# Mutating an antibody against a Salmonella DUF2635 protein

Our target is a DUF2635 domain-containing protein from Salmonella enterica: MKTFFIKPAPGRMVRDPDTLEFLQPDGEEKPFTPYWCRRLDDGDVIEFDPNEAQPAVTAGKAKAAVVTAADVEKSA

Our starting antibody Fv, numbered sequentially along each chain, is: VH: QVQLVQSGAEVKKPGASVKVSCKASGYTFTDDYMNWVRQAPGQGLEWMGWIYPKNGNTNYAQKVQGRVTMTADTSTSTAYMDLRSLRSDDTAVYYCAREYYDFDNYNIYGMDVWGQGTTVTVSS VL: DIVMTQTPLSLSVTPGQPASISCKSSQSLPRVAGSYLFYWYLQKPGQPPQLLIYEASNRASGVPDRFSGSGSGTDFTLKISRVEAEDVGIYYCMQSRHEPFTFGQGTKVEIK

Folding the sequences together gives this model.
């Protein structure tokens, strides 16, 4: 599965054309598609390396991640 | 089988407008960008712009900006290119071409299927 | 706009011999997700263009393995290991990394 990690450029709000939800400010993994490539070219999004930009990943013992006990249902 | 079928040839005078249609079949019309590319007689390929049928967004080449409108009718799976204020150097074959994205392998194939072309002749 | 410069503009090849077409972009075409948004098309006489190579180096469906693409940055190459009569036409490179999308001026390949 070919994907990349992108986040909104400063001051931008970018909507996913399939989910209709805004791209999270900290970024998301998205498929390599013409839509996202064009958002990169027009400066609406920035590609980033999540392995460098994840300082709090190991701190998640206190339910830092949204997908805790509720998983998909209760976290909504 | 994916197919793009374009409207027929047009003969126009300078200053007129032309609207070329491109009817898509064999795929989900809203999944892929539709590009328009033209080719003047004996010349190379010139990209004119694209439309994204999912949301109607467009982008046009600077040379035709202000004279072109690209639209998509999702109910008929038909893309349209309307070129106004025609000049003799707009004489060309006009192609629609879908830009295919492979959902299974996440590849951007580029323009994998082209319409048959529509000859537009602009002469006085 | 990014100018795509093809060399040679015309190529006359003895059947069974190799051919090589160069395409140079006026600006870098950086990879996105590890892939180059760079393509090769063939326009046979009287036909619309057809896709040969996508993402710089991958053959489109039905394209024979005698066609190969390579390159990076600003320099891309299409090679035909053994030219056949059905390969006659005009070859275009194209980039979609930066808008507007731009084509090379074309390379006409003929059999001599």

Every structure and outcome here is computed, and none comes from a measurement.

## Step 1: heavy-chain I108N

As far as predicted binding goes, heavy-chain I108N is beneficial. In CDR-H3, isoleucine lies against target Phe32, Thr33 and Pro34, whereas asparagine keeps only Phe32. Its neighbours adjust: heavy-chain Tyr101 reaches target Pro31, heavy-chain Phe103 meets target Thr33, and the backbone of heavy-chain Tyr106 hydrogen-bonds to target Lys2. These gains may outweigh the hydrogen bonds lost by heavy-chain Tyr101 and light-chain Ser35. We carry this design forward as the incumbent, our best so far.

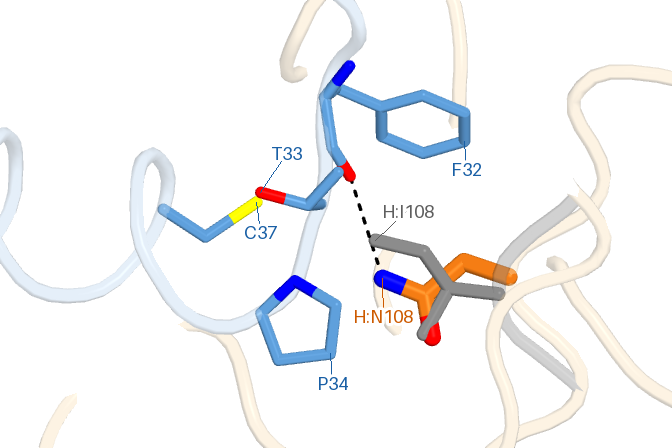
Heavy-chain I108N, with the old side chain gray, the new one orange, and target Phe32, Thr33, Pro34 and Cys37 blue. The close-ups each come from a single predicted structure, whose polar contacts are dashed; some don't hold up in repeat predictions, and the text doesn't count them.

## Step 2: heavy-chain F103S and light-chain F101R

Compared with the incumbent, heavy-chain F103S with light-chain F101R produces far looser predicted binding. The heavy-chain ring rests on target Thr33, and the light-chain ring on target Arg38. The variant cannot be placed reliably. Setting arginine beside arginine plausibly causes repulsion, but we cannot separate the two mutations.

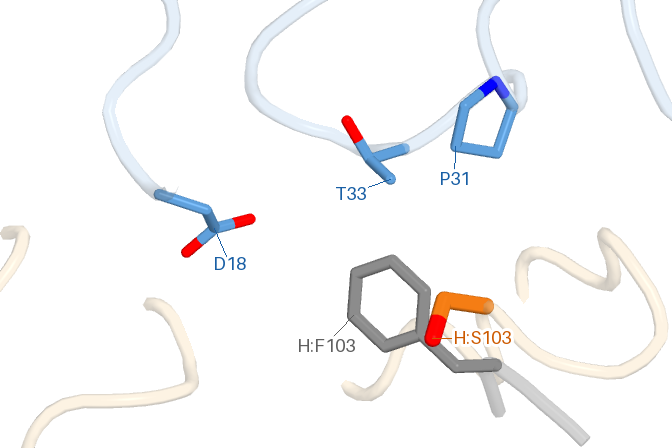
Heavy-chain F103S with target Asp18, Pro31 and Thr33.

## Step 3: heavy-chain N57H

Following heavy-chain N57H, modelled binding is sharply reduced. This CDR-H2 asparagine has no consistent contact with the target, yet histidine leaves us without a dependable complex. The contacts do not explain this result.

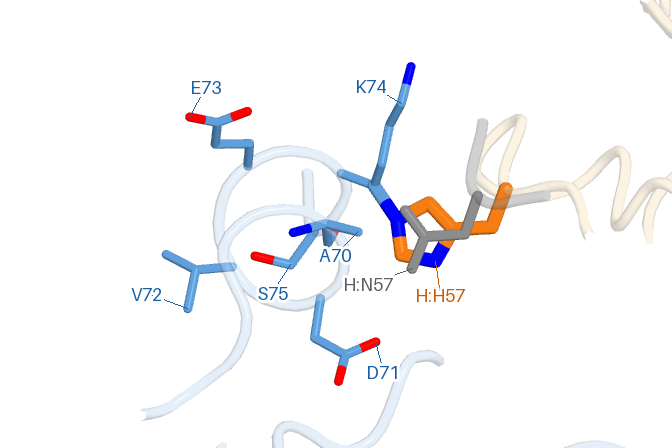
Heavy-chain N57H with target Ala70 through Ser75.

## Step 4: heavy-chain Y33L and light-chain R97Y

With heavy-chain Y33L and light-chain R97Y, predicted binding deteriorates greatly. In the incumbent, the CDR-H1 tyrosine spans target Pro34, Tyr35 and Arg38, while the CDR-L3 arginine forms a salt bridge with target Asp41. Giving up both a broad ring and a charge pair along this helix may be why no convincing arrangement emerges.

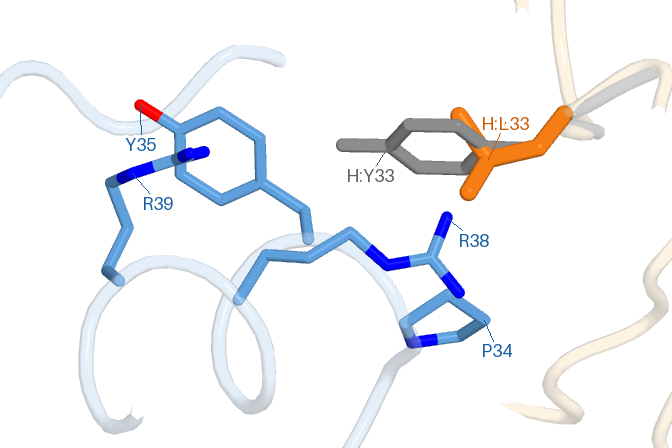
Heavy-chain Y33L with target Pro34, Tyr35, Arg38 and Arg39.

## Step 5: heavy-chain N107K and light-chain A33L

For computed binding, heavy-chain N107K with light-chain A33L is highly detrimental. The asparagine hydrogen-bonds to target Lys2, and the CDR-L1 alanine nestles against target Lys2, Thr3, Phe4 and Phe32. The variant's placement is uncertain, but we can suspect repulsion between lysines, crowding by leucine, or both.

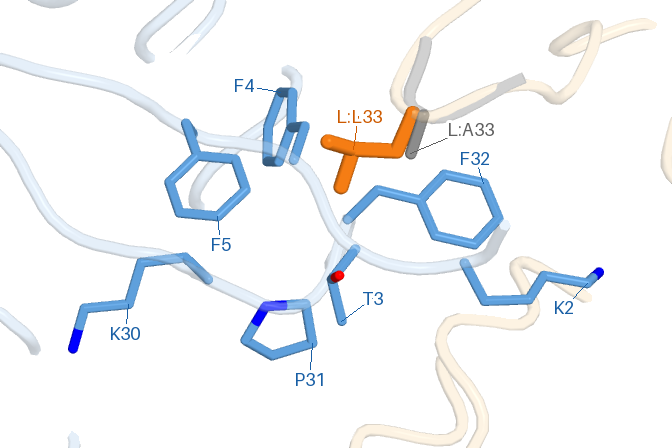
Light-chain A33L with target Lys2, Thr3, Phe4 and Phe32.

## Step 6: heavy-chain N108P

Against the incumbent, heavy-chain N108P gives much looser predicted binding. Proline still touches target Phe32, but the antibody shifts, and the neighbouring contacts gained in step 1 give way to the original hydrogen bonds. Proline restricts the backbone and cannot donate a hydrogen bond, so I infer that this position matters partly through how it arranges the loop.

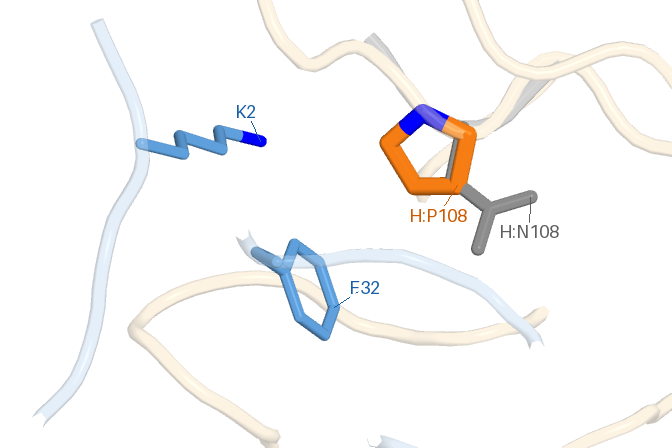
Heavy-chain N108P with target Lys2 and Phe32.

## Step 7: light-chain V32S and H98F

After light-chain V32S and H98F, expected binding is greatly reduced. Valine occupies a hydrophobic patch made of target Phe4, Phe32, Cys37 and Leu40, and histidine hydrogen-bonds to target Asp41. We get no trustworthy structure. Serine is small and polar for that patch, and a phenyl ring cannot replace the hydrogen bond, so either mutation could be responsible.

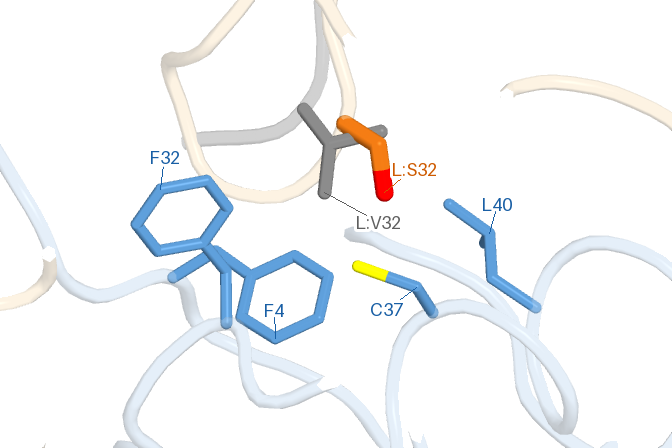
Light-chain V32S with target Phe4, Phe32, Cys37 and Leu40.

## Step 8: heavy-chain N55E and light-chain V32I

With heavy-chain N55E and light-chain V32I, predicted binding improves over the incumbent. The CDR-H2 asparagine has no regular partner, and its replacement only grazes target Pro17 and Tyr35. Isoleucine meets the same hydrophobic patch as valine, perhaps filling it better with its extra carbon. Meanwhile, heavy-chain Asn108 gains target Pro34, and light-chain Ala33 loses target Phe4. We cannot divide the credit, and both mutations enter the incumbent.

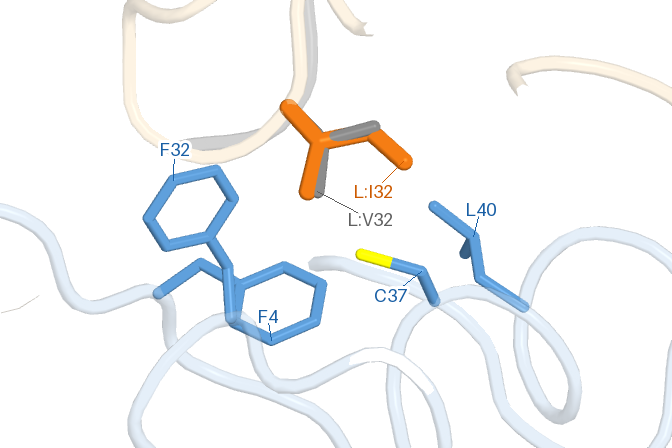
Light-chain V32I with target Phe4, Phe32, Cys37 and Leu40.

## Step 9: light-chain I32V and F101Y

As far as modelled binding goes, light-chain I32V with F101Y is strongly detrimental. The first mutation trims the side chain on the hydrophobic patch, and the second adds a hydroxyl to the ring against target Arg38. No clear binding mode results. Since earlier incumbents accommodate valine, suspicion falls on the hydroxyl, although it is not tested alone.

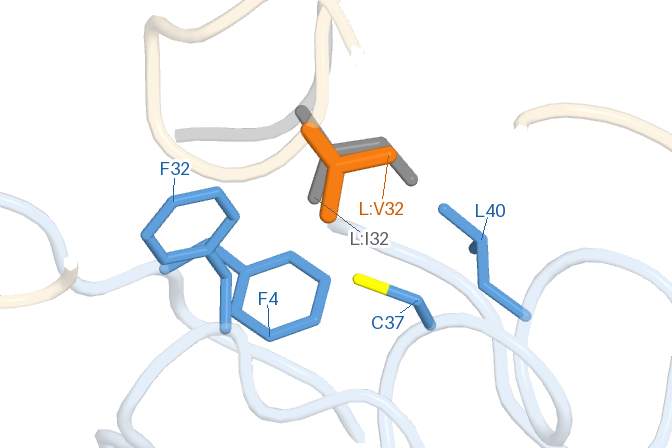
Light-chain I32V with target Phe4, Phe32, Cys37 and Leu40.

## Step 10: light-chain A33S and L37M

Relative to the incumbent, light-chain A33S with L37M produces far weaker computed binding. Alanine touches target Thr3 and Phe32, and leucine touches target Phe32 and Cys37. Both mutations look mild, yet the complex becomes uncertain. The surface around target Phe32 may be sensitive to added polarity or altered shape.

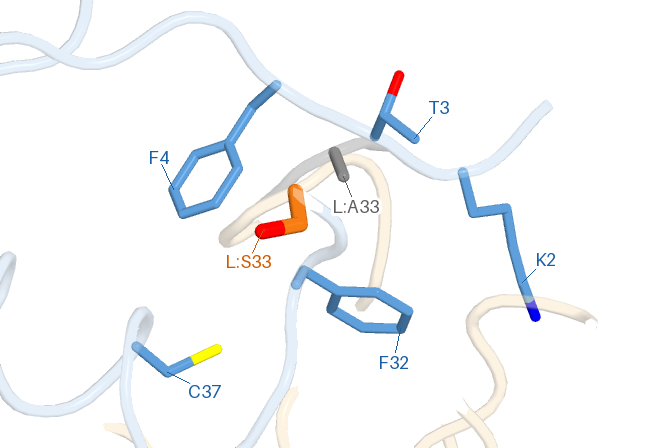
Light-chain A33S with target Lys2, Thr3, Phe4 and Phe32.

## Step 11: heavy-chain Y106S and light-chain F101Y

Following heavy-chain Y106S and light-chain F101Y, predicted binding falls steeply. The incumbent's CDR-H3 tyrosine leans on target Met1 and Lys2, with a backbone hydrogen bond to the latter, and its CDR-L3 phenylalanine meets target Arg38. Again we have no reliable geometry. Losing the tyrosine ring might contribute, but light-chain F101Y is the mutation shared with step 9.

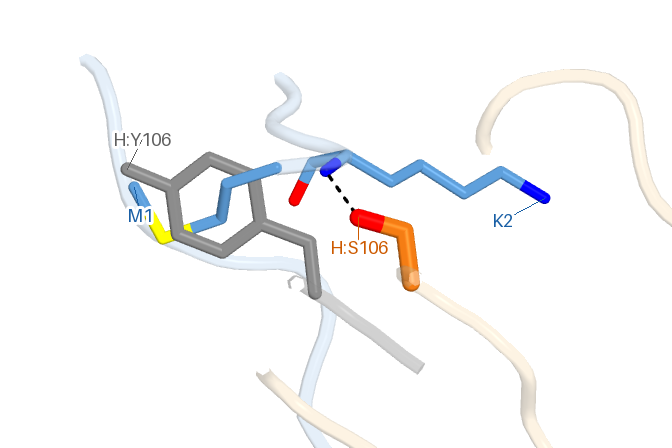
Heavy-chain Y106S with target Met1 and Lys2.

## Step 12: heavy-chain W50Q and light-chain A33D

With heavy-chain W50Q and light-chain A33D, expected binding deteriorates severely. The CDR-H2 tryptophan lies against target Arg38, the kind of pairing in which a ring can stabilize a positive charge. Alanine sits against target Thr3 and Phe32, where a carboxylate could be costly to bury. With the variant's position unresolved, both explanations stay open.

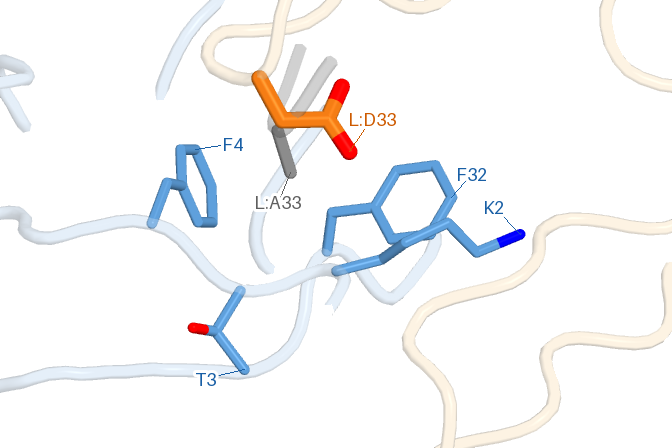
Light-chain A33D with target Lys2, Thr3, Phe4 and Phe32.

## Step 13: heavy-chain Y52G and N108T

For predicted binding, heavy-chain Y52G with N108T is very damaging. Tyrosine contacts target Pro17 and Tyr35, and asparagine contacts target Phe32 and Pro34. Glycine removes the ring entirely, while branched threonine may reshape CDR-H3. Either could account for the lack of a well-defined complex.

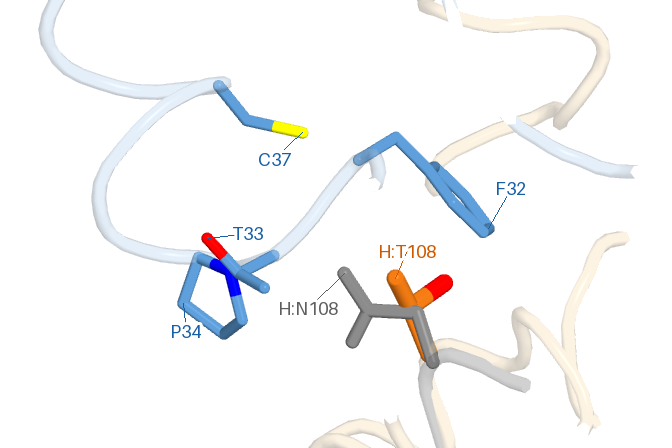
Heavy-chain N108T with target Phe32, Thr33, Pro34 and Cys37.

## Step 14: heavy-chain Y106D

Compared with the incumbent, heavy-chain Y106D produces roughly equivalent predicted binding. Aspartate stays against target Lys2 but gives up the backbone hydrogen bond and the contact with target Met1. Heavy-chain Phe103 picks up target Pro31 and light-chain Ala33 regains target Phe4, while heavy-chain Asn108 loses target Pro34. The ring seems dispensable, which strengthens our suspicion of light-chain F101Y in step 11. We keep the incumbent.

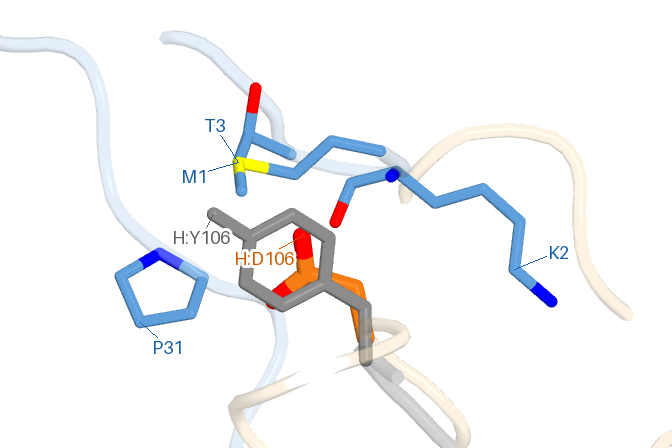
Heavy-chain Y106D with target Met1, Lys2, Thr3 and Pro31.

## Step 15: heavy-chain Y33N and light-chain R97P

After heavy-chain Y33N and light-chain R97P, computed binding is drastically reduced. Tyrosine covers target Pro34, Tyr35 and Arg38, whereas in this incumbent the arginine only brushes target Leu40 and Asp41. As in step 4, no dependable placement survives. The lost ring is a plausible cause, though proline could also distort CDR-L3.

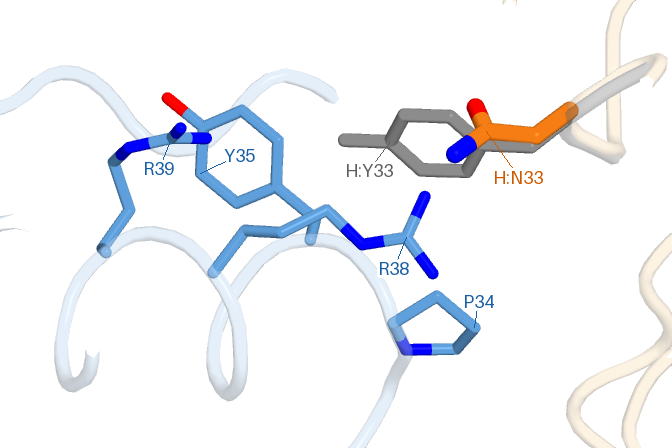
Heavy-chain Y33N with target Pro34, Tyr35, Arg38 and Arg39.

## Step 16: heavy-chain Y109I and light-chain E99S

With heavy-chain Y109I and light-chain E99S, modelled binding improves. Neither residue at the heavy-chain position makes lasting contact with the target. The light-chain glutamate hydrogen-bonds to target Asp41 through its backbone, holding two negative charges close together. Serine keeps that bond and drops the charge.

Elsewhere, light-chain Ser35 regains its hydrogen bond to target Lys2, while heavy-chain Tyr52, Tyr101 and Asn108 lose some packing. Relief of repulsion is an attractive explanation, but the heavy-chain mutation may help indirectly. Both join the incumbent.

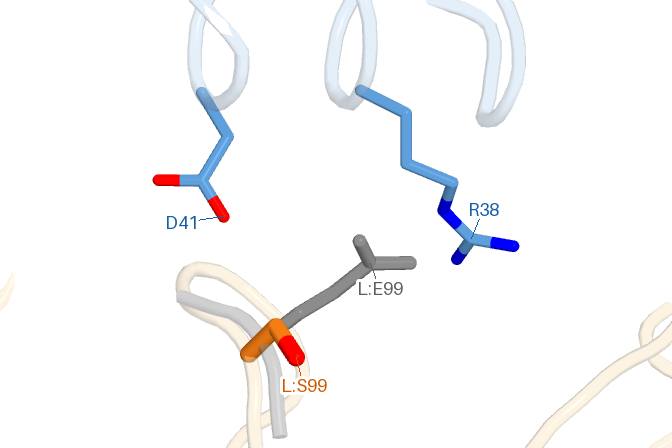
Light-chain E99S with target Arg38 and Asp41.

## Step 17: light-chain A33G and L37E

As far as predicted binding goes, light-chain A33G with L37E is severely detrimental. Alanine fits against target Lys2, Thr3 and Phe32, and leucine against target Phe32 and Cys37. The variant has no clear placement. Removing a methyl group and introducing a charge probably leaves this largely nonpolar patch poorly matched.

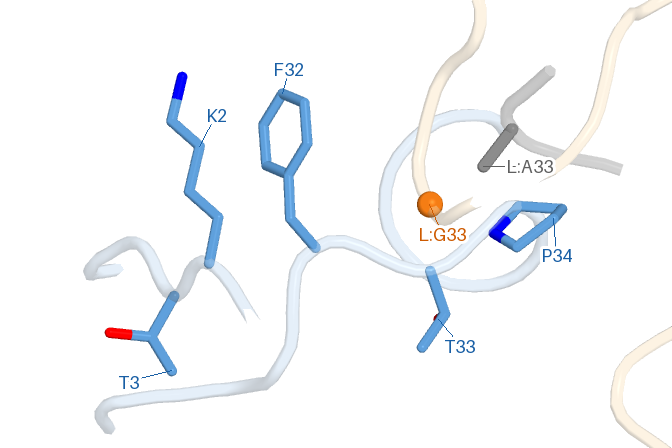
Light-chain A33G with target Lys2, Thr3 and Phe32.

## Step 18: heavy-chain W50Q and light-chain I32M

Against the incumbent, heavy-chain W50Q with light-chain I32M gives looser predicted binding. Glutamine scarcely reaches target Arg38, the tryptophan's partner, and methionine keeps target Phe32 but loses Phe4. Light-chain Arg97 also loses its salt bridge to target Asp41. New heavy-chain contacts with target Pro17 and a backbone hydrogen bond from light-chain Ser96 to target Arg38 apparently do not compensate. The setback is milder than in step 12, hinting that light-chain A33D adds to the harm there, although the incumbents differ.

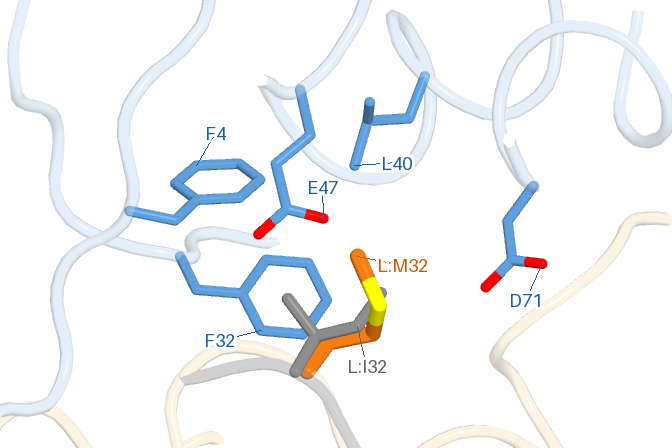
Light-chain I32M with target Phe4, Phe32 and Leu40.

## What this target wants from a binder

Our best design is the incumbent from step 16, carrying heavy-chain N55E, I108N and Y109I with light-chain V32I and E99S. It is predicted to bind far better than the starting antibody, through a confidently modelled interface.

Here is its sequence: VH: QVQLVQSGAEVKKPGASVKVSCKASGYTFTDDYMNWVRQAPGQGLEWMGWIYPKEGNTNYAQKVQGRVTMTADTSTSTAYMDLRSLRSDDTAVYYCAREYYDFDNYNNIGMDVWGQGTTVTVSS VL: DIVMTQTPLSLSVTPGQPASISCKSSQSLPRIAGSYLFYWYLQKPGQPPQLLIYEASNRASGVPDRFSGSGSGTDFTLKISRVEAEDVGIYYCMQSRHSPFTFGQGTKVEIK

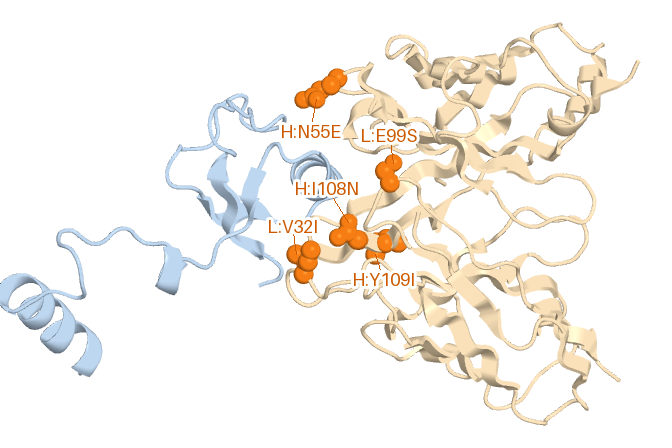
The whole final complex, with the target pale blue, the antibody pale orange and the mutated side chains as orange spheres.

Around target Phe4, Phe32 and Cys37, the predictions favor closely fitted nonpolar side chains: light-chain Ile32, Ala33 and Leu37. Along target Pro34, Tyr35 and Arg38, they favor the rings of heavy-chain Tyr33, Trp50 and Tyr52 and light-chain Phe101. These preferences come from paired mutations, so individual contributions remain inferences.

In CDR-H3, they favor heavy-chain Asn108 over isoleucine or proline, and in the final complex it hydrogen-bonds to the backbone of target Phe32. Heavy-chain Tyr101 and Phe103 cover the same target loop, while heavy-chain position 106 tolerates aspartate.

The target's charges find opposite partners. Heavy-chain Lys54 and Glu99 pair with target Asp18 and Arg38, and light-chain Glu55 with target Lys2, although no step tests these pairs. At target Asp41, the favored design offers light-chain Arg97, His98 and an uncharged Ser99.

Finally, the predictions steer us away from like charges beside target Lys2, Arg38 or Asp41, and from polar groups on the hydrophobic patch. They also disfavor resizing light-chain Ala33, adding a hydroxyl to light-chain Phe101, stripping the rings that face the helix, and, for reasons the contacts leave open, histidine at heavy-chain position 57.